Interviewer: How does a nanobody hold a site where greasy and aromatic strand residues lie beside loops of mixed polarity? The target is a bacterial cupin type-1 domain-containing protein.

Target sequence: MSRAADANNQSLADSLIPLSAPFEDARGSIQTLVDGGIQSVQVITSKAGSIRANHYHRSDSHYMYVVKGTMKYFHRPTGDTSVPKWLMVKEGQMVFTPPLVEHAVEFLEDSVFINITGKPRDQGSYEDDLVRVELYKPAGKSS

Starting nanobody: DVQLQASGGGSVQAGGSLRLSCVASQNISTFFQLGWYRQVPGSQRERVALIVASYIMYAGSVEGRFTISRDNAKNSIYLQMNNLKPEDSAVYYCRAFGFSEYWGQGTQVTVSS

Co-folded model of the target and the binder:
């Protein structure tokens, strides 16, 4: 309760992680994303116009790093009925979703992102932790 | 597991300054929240200063006097405390929050009149 409430109260601005500058040399660059606490890593592709999430997690959290494309990330603390806040997450950017935060993602172009989670993604654990909501529904689309 | 080591506390007269440091055992740049909390015996631990993603927040009682900062290269967060008052006396704890919650062991700040 208090930890989740702290996370919700502290998400007043945006959820964009201020990544450190990558290490660069003549061969290219190295970007550190997350150091430790990782239980699962997924590479996810999504077609332009598709929508993912529309849910919150009771205890899990995740980082989403955009490798290619652009996603519109909607978020709102659970229990809040106001219009959700949103931000654009572009290539090279990362966002974090804490527990008890409703979120949805609309992909503005064909996209590839890395999803990094703090809890296991086996079917039983995932379904027990997930609460589906309709945070975002684009105008004129049927679900 | 991330370990946080808090230091820099001590005794100071009212109006003085102290700088708290908290060194993490791992890279801090990707934590969602980094911050300082304080606790007086018999009370709940209260929020003092936070970095939430790219946004900084202060408790009203310390705004303008305290500055939170971080140095990713040193895996450290800091709390510069100026114009200290007796009511700032407490044990100060650093916190890092992401996939898990981590707390430092605390450092005592005592401000005498």
């Amino acid at each position: 309760m208090s930890r989740a409430a702290d996370a919700n109260n502290q998400s007043l601005a945006d959820s964009l992680i201020p990544l450190s500058a990558p290490f660069e040399d003549a061969r290219g660059s190295i970007q550190t994303l997350v150091d430790g606490g990782i239980q699962s890593v997924q590479v996810i592709t999504s077609k332009a116009g598709s929508i993912r999430a529309n849910h919150y997690h009771r205890s899990d959290s995740h980082y989403m790093y955009v490798v290619k494309g652009t996603m519109k990330y909607f978020h709102r603390p659970t229990g809040d009925t106001s219009v959700p806040k949103w931000l654009m997450v572009k290539e090279g950017q990362m966002v974090f979703t804490p527990p008890l935060v409703e979120h949805a993602v609309e992909f503005l172009e064909d996209s590839v992102f890395i999803n990094i989670t703090g809890k296991p993604r086996d079917q039983g654990s995932y379904e027990d932790d997930l609460v589906r909501v309709e945070l975002y529904k684009p105008a004129g689309k049927s679900s | 597991d991330v370990q946080l080591q808090a230091s820099g506390g001590g005794s100071v007269q009212a109006g003085g300054s102290l700088r708290l440091s908290c060194v993490a055992s791992q890279n801090i740049s990707t934590f969602f929240q980094l911050g300082w909390y304080r606790q007086v015996p018999g009370s709940q631990r209260e929020r003092v200063a936070l970095i939430v993603a790219s946004y900084i927040m202060y408790a009203g009682s310390v705004e303008g006097r305290f500055t939170i900062s971080r140095d990713n290269a040193k895996n450290s967060i800091y709390l510069q405390m100026n114009n200290l008052k007796p009511e700032d006396s407490a044990v100060y704890y650093c916190r890092a929050f992401g996939f898990s919650e981590y707390w430092g062991q605390g450092t005592q700040v005592t401000v005498s009149s």

Designer: It has to cover the nonpolar surface while leaving polar groups with partners. Every structure and outcome here is computed from modelled interfaces, not measured. Numbering is sequential along each chain, not an antibody scheme. Mutations are always in the binder, and each design is built on and compared with the template, the best design so far.

Interviewer: Estimate whether G98→M, in CDR3, improves, impairs or maintains binding.

Designer: It likely impairs it. The glycine only grazes the target's S61, Y63 and F96, and with methionine no reliable pose emerges. There may be no room for a side chain, or the loop may need glycine's flexibility.

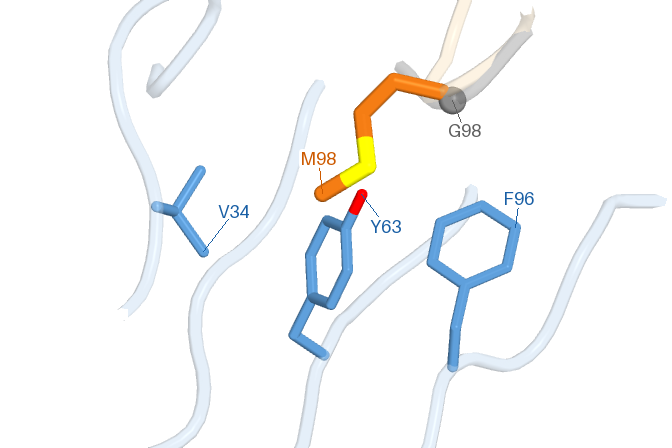
G98→M overlaid on the template's pose near target V34, Y63 and F96, with the old side chain gray, the new one orange and target residues blue. Dashes in these pictures mark polar contacts in a single prediction; some don't hold up in repeat predictions, and the text doesn't count them.

Interviewer: Could F99→I, next door, cost the binder some grip?

Designer: Yes, the predicted grip loosens. F99 nestles among the target's G37, I38, S61, Y63, F96, I116, T117 and G118. The isoleucine design has no dependable placement, which suggests that a shorter, branched side chain cannot fill this pocket as a flat ring does.

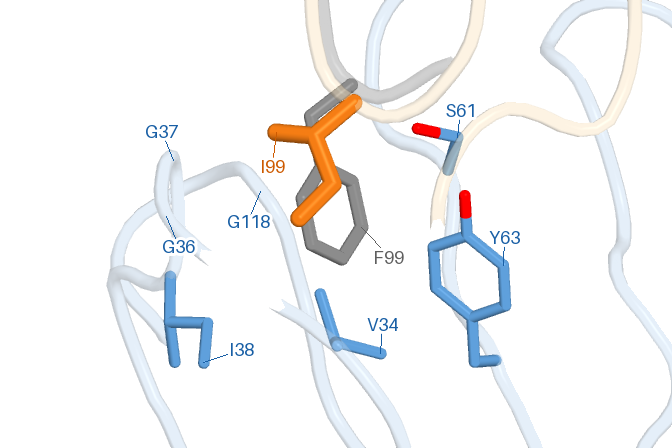
F99→I overlaid on the template's pose, with target I38, S61, Y63 and G118.

Interviewer: Would it bind better or worse after N27→F and T30→K in CDR1, with F97→L in CDR3?

Designer: Worse, the prediction says. N27 hydrogen-bonds to target D35, T30 to the backbone of target L33, and F97 rests on target P98. Phenylalanine cannot replace the bond to D35, but the new pose is uncertain and no single mutation can be blamed.

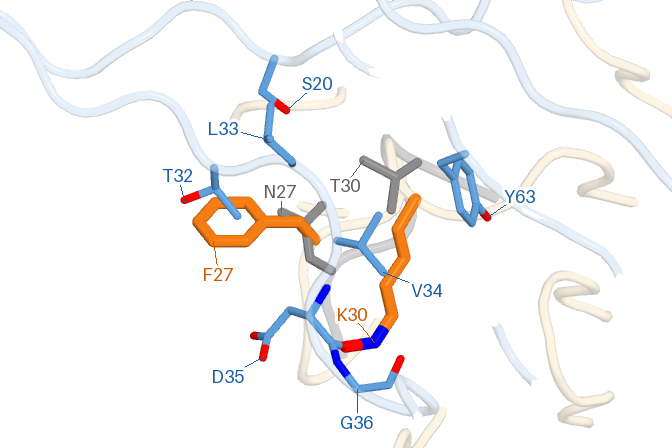
N27→F and T30→K near target L33, V34, D35 and Y63.

Interviewer: What is your estimate for Y55→V, in CDR2?

Designer: Binding likely improves. The tyrosine leans on target A13, while valine makes no lasting contact, so the contacts don't explain the gain. This design becomes the template.

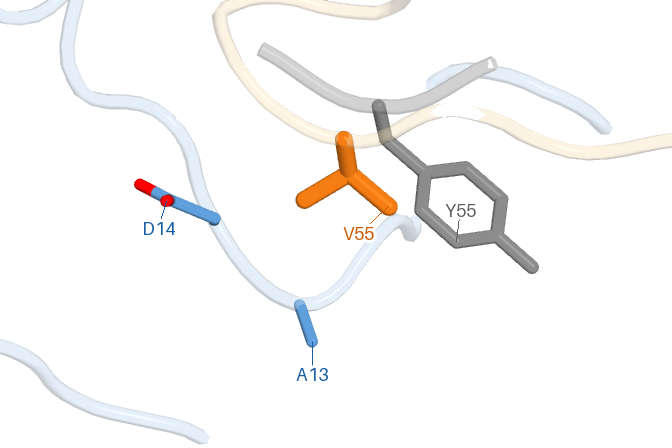
Y55→V beside target A13 and D14.

Interviewer: Could S29→L in CDR1, L50→V in CDR2 and F99→I together weaken the hold?

Designer: Yes, the modelled hold weakens sharply, and no clear pose remains. Leucine cannot keep S29's hydrogen bond to target S20, while L50 has no regular contact to lose. F99→I is already unfavorable alone, so the other two cannot be judged separately.

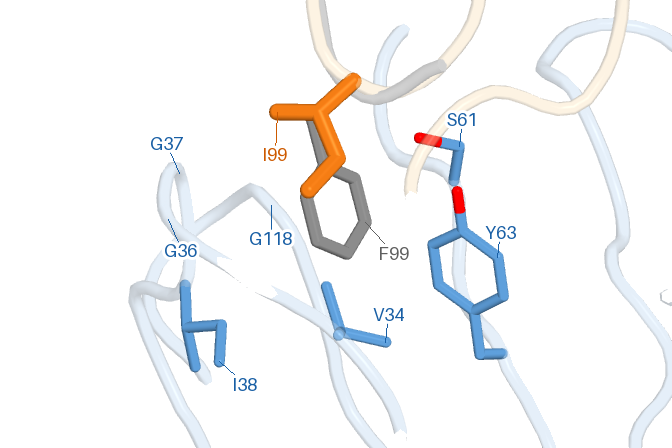
F99→I overlaid on the template's pose, with target V34, I38, S61 and Y63.

Interviewer: Better or worse with V55→N, G98→M and F99→T?

Designer: Much worse, by prediction, with no trustworthy pose. V55 has no stable contact, but the other mutations put bulk at the glycine and a small polar group in F99's pocket. Either could plausibly dislodge CDR3.

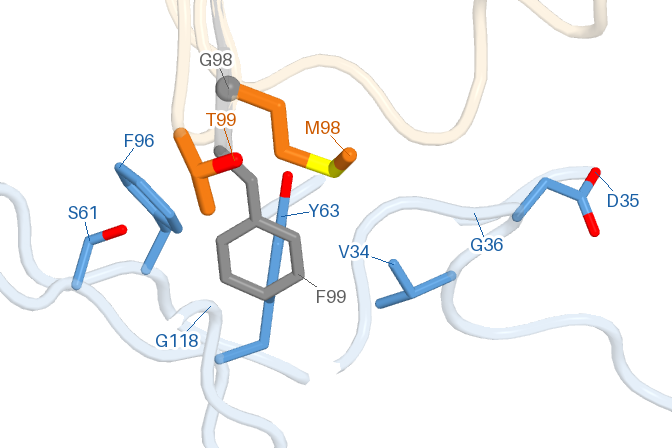
G98→M and F99→T overlaid on the template's pose, near target S61, Y63 and F96.

Interviewer: Estimate the effect of T30→S.

Designer: It likely maintains binding. Serine keeps both the hydrogen bond to target L33's backbone and the one from its own backbone to target Y63. Packing moves from target I17 and M94 to V34, and the binder's N72 replaces S29 in bonding to target S20. Threonine's methyl seems dispensable, but the template stays.

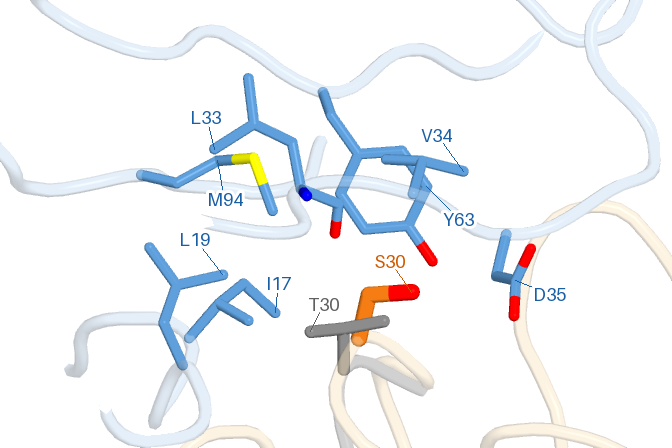
T30→S among target I17, L33, V34, Y63 and M94.

Interviewer: Could Q33→I in CDR1, with R95→E and F99→Y in CDR3, cost some grip?

Designer: Yes, a great deal of predicted grip, and the pose becomes unclear. Q33 only brushes target N9 and Q10, but R95 forms a salt bridge with target D6, which glutamate would repel. Tyrosine also brings a hydroxyl to F99's pocket. Their separate effects are unknown.

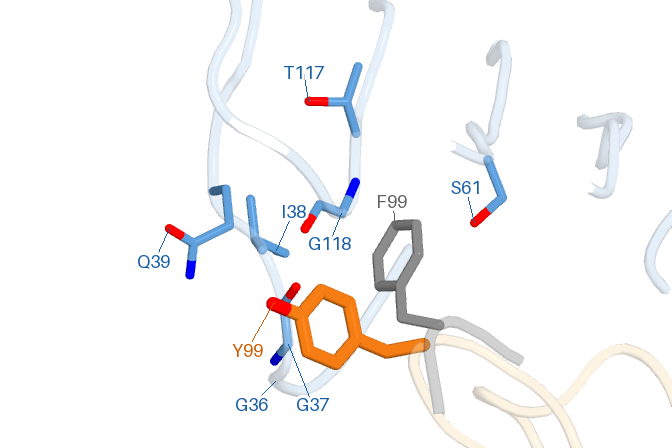
F99→Y overlaid on the template's pose, with target G37, I38, S61 and T117.

Interviewer: Would the nanobody bind better or worse after F32→L, in CDR1?

Designer: Far worse, the model suggests. F32 lies against the target's F96 and P98, and the leucine design finds no convincing pose. Aromatic rings pair well with both phenylalanine and proline, so greasiness alone is probably not enough.

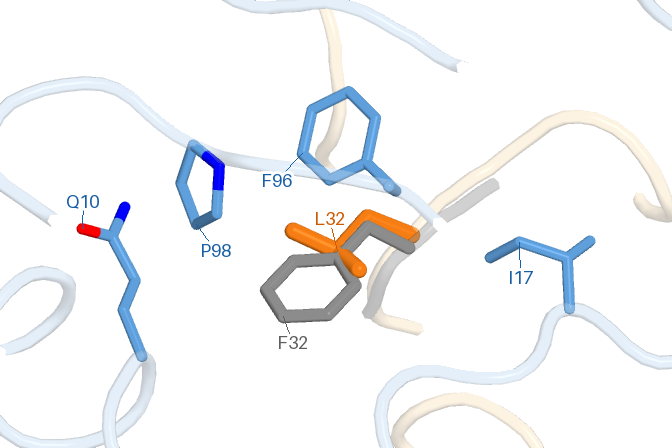
F32→L overlaid on the template's pose, near target F96 and P98.

Interviewer: How do you estimate V52→F, in CDR2?

Designer: It likely impairs binding severely. Valine sits against target L12, and with phenylalanine the binder's placement is unresolved. The ring may be too large for that space.

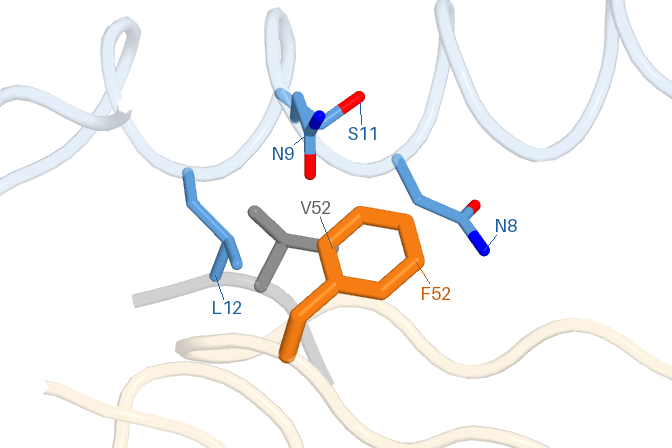
V52→F beside target N9, S11 and L12.

Interviewer: Could A53→Y, the next position, loosen the grip?

Designer: No, the computed grip tightens. Alanine touches target S15 and I17. Tyrosine extends that packing to Q10, A13 and L16, and hydrogen-bonds to target Q10 and the backbone of target F96. It seems to fill spare room while reaching polar partners. Elsewhere, the binder's Q33 gains a bond to target D6's backbone, while T30 loses its bond to L33. This is the new template.

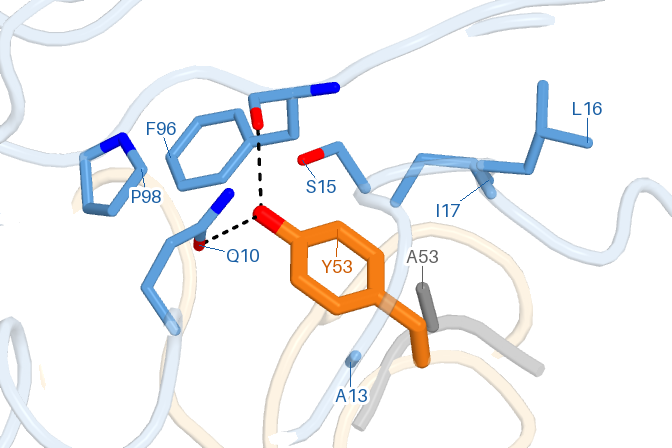
A53→Y among target Q10, S15, L16, I17 and F96.

Interviewer: Would it bind better or worse after M57→Y, also in CDR2?

Designer: Much worse, in the model. Methionine packs against target L12, and the tyrosine design yields no firm pose. A rigid ring may fit this template less easily than a flexible chain.

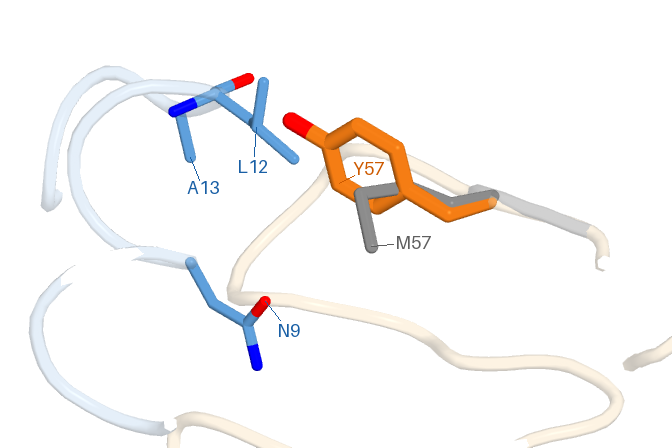
M57→Y overlaid on the template's pose, near target N9, L12 and A13.

Interviewer: Estimate what Y53→W does to binding.

Designer: It likely impairs it badly, leaving no credible pose. Tryptophan is still aromatic, but it is wider and lacks the hydroxyl, so it probably cannot match tyrosine's fit along target S15 to I17 or its hydrogen bonds.

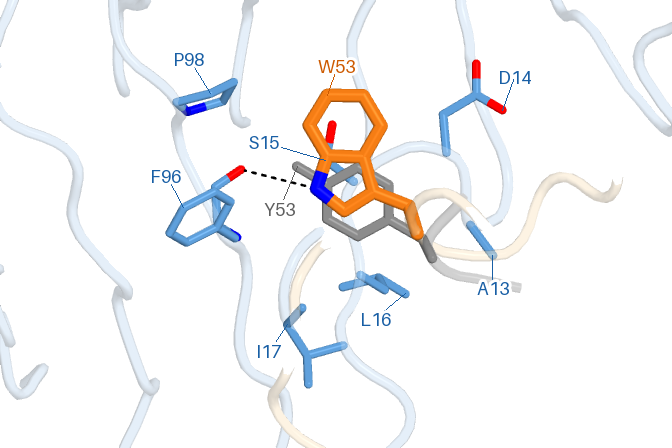
Y53→W near target S15, L16, I17 and F96.

Interviewer: Could Y53→L cost the binder its hold?

Designer: Yes, the expected loss is large, and the pose is again in doubt. Leucine's side chain cannot bond to target Q10 or F96. Since alanine is tolerated here, missing bonds cannot be the whole story, and shape probably matters too.

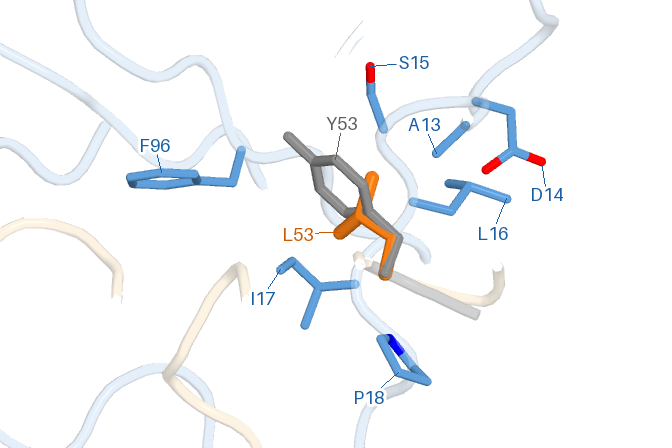
Y53→L overlaid on the template's pose, near target L16, I17 and F96.

Interviewer: Better or worse with T30→Y, F32→Y and M57→Y together?

Designer: Far better, by prediction, and all three carry into the template. Y30 packs against target V34, D35 and Y63, giving up threonine's contact with I17 but keeping the backbone bond to Y63. Y32 retains the contacts with target F96 and P98. Y57 leaves target L12 and finds no regular partner. The binder's Q33 loses its bonds to target D6 and N9, and Y53 its bond to Q10.

Because M57→Y alone is strongly unfavorable, the CDR1 pair probably supplies the gain or changes what position 57 tolerates. Neither CDR1 tyrosine can be credited individually.

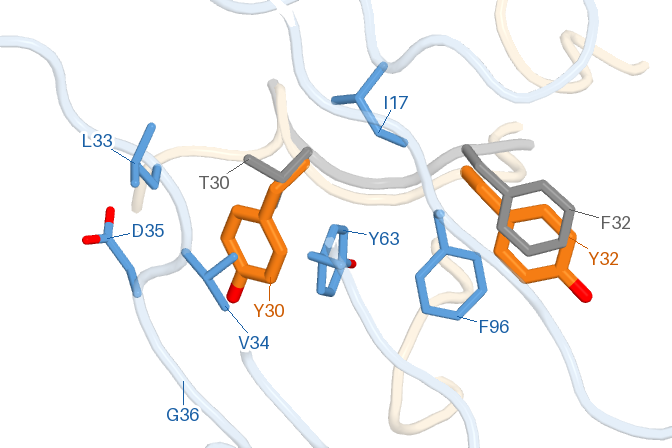
T30→Y and F32→Y near target V34, D35, Y63 and F96.

Interviewer: Estimate whether Y57→W improves, impairs or maintains binding.

Designer: It likely impairs it greatly. Tryptophan reaches target R3, where tyrosine has no consistent contact, so the contacts don't explain the loss. An added contact need not mean a better design.

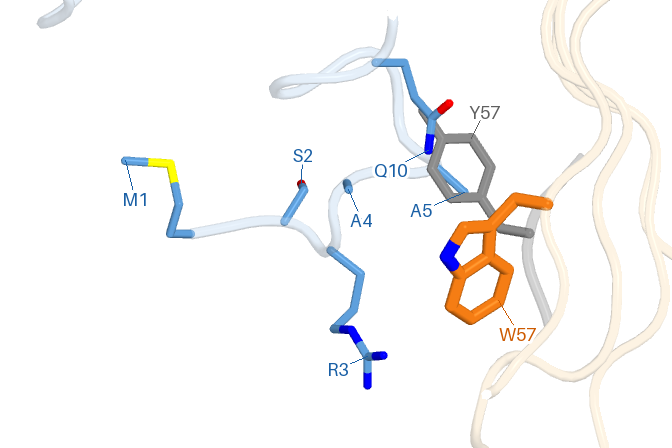
Y57→W beside target M1, R3 and A4.

Interviewer: Which design comes out best, and what does this target want?

Designer: The one carrying T30→Y, F32→Y, A53→Y, Y55→V and M57→Y. It is predicted to bind far better than the start, with a confidently modelled interface.

Final sequence: DVQLQASGGGSVQAGGSLRLSCVASQNISYFYQLGWYRQVPGSQRERVALIVYSVIYYAGSVEGRFTISRDNAKNSIYLQMNNLKPEDSAVYYCRAFGFSEYWGQGTQVTVSS

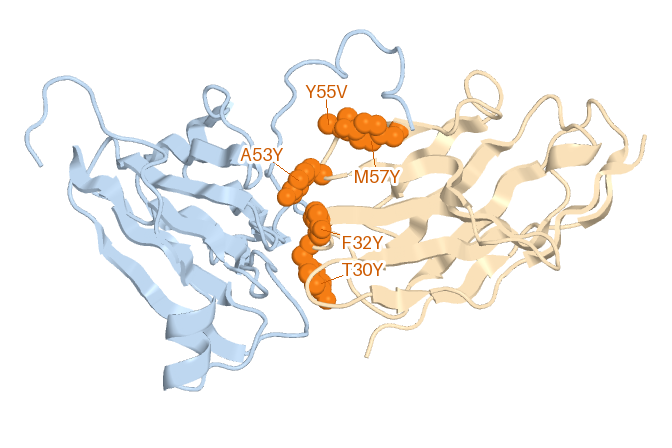
The whole final complex, with the target pale blue, the binder pale orange and side chains that differ from the start as orange spheres.

Designer: The predictions favor aromatic rings at the binder's core positions. Phenylalanine at 99 fills the pocket lined by target I38, Y63, F96 and I116, with glycine beside it at 98. Phenylalanine or tyrosine at 32 covers target F96 and P98. Tyrosine at 53 lies along target S15 to I17 and bonds to F96's backbone. Position 30 keeps a backbone bond to target Y63 as threonine, serine or tyrosine, and carries tyrosine in the best design. Around these, the binder's N27 bonds to target D35 and N72 to the backbone of target P18, though neither is tested alone.

The predictions disfavor replacing those rings with aliphatic side chains, as with leucine at 32 or 53 and isoleucine at 99. They also disfavor indiscriminate bulk: methionine at 98, phenylalanine at 52, and tryptophan at 53 or 57. Valine is preferred to tyrosine at 55, and tyrosine at 57 is supported only alongside the CDR1 tyrosines.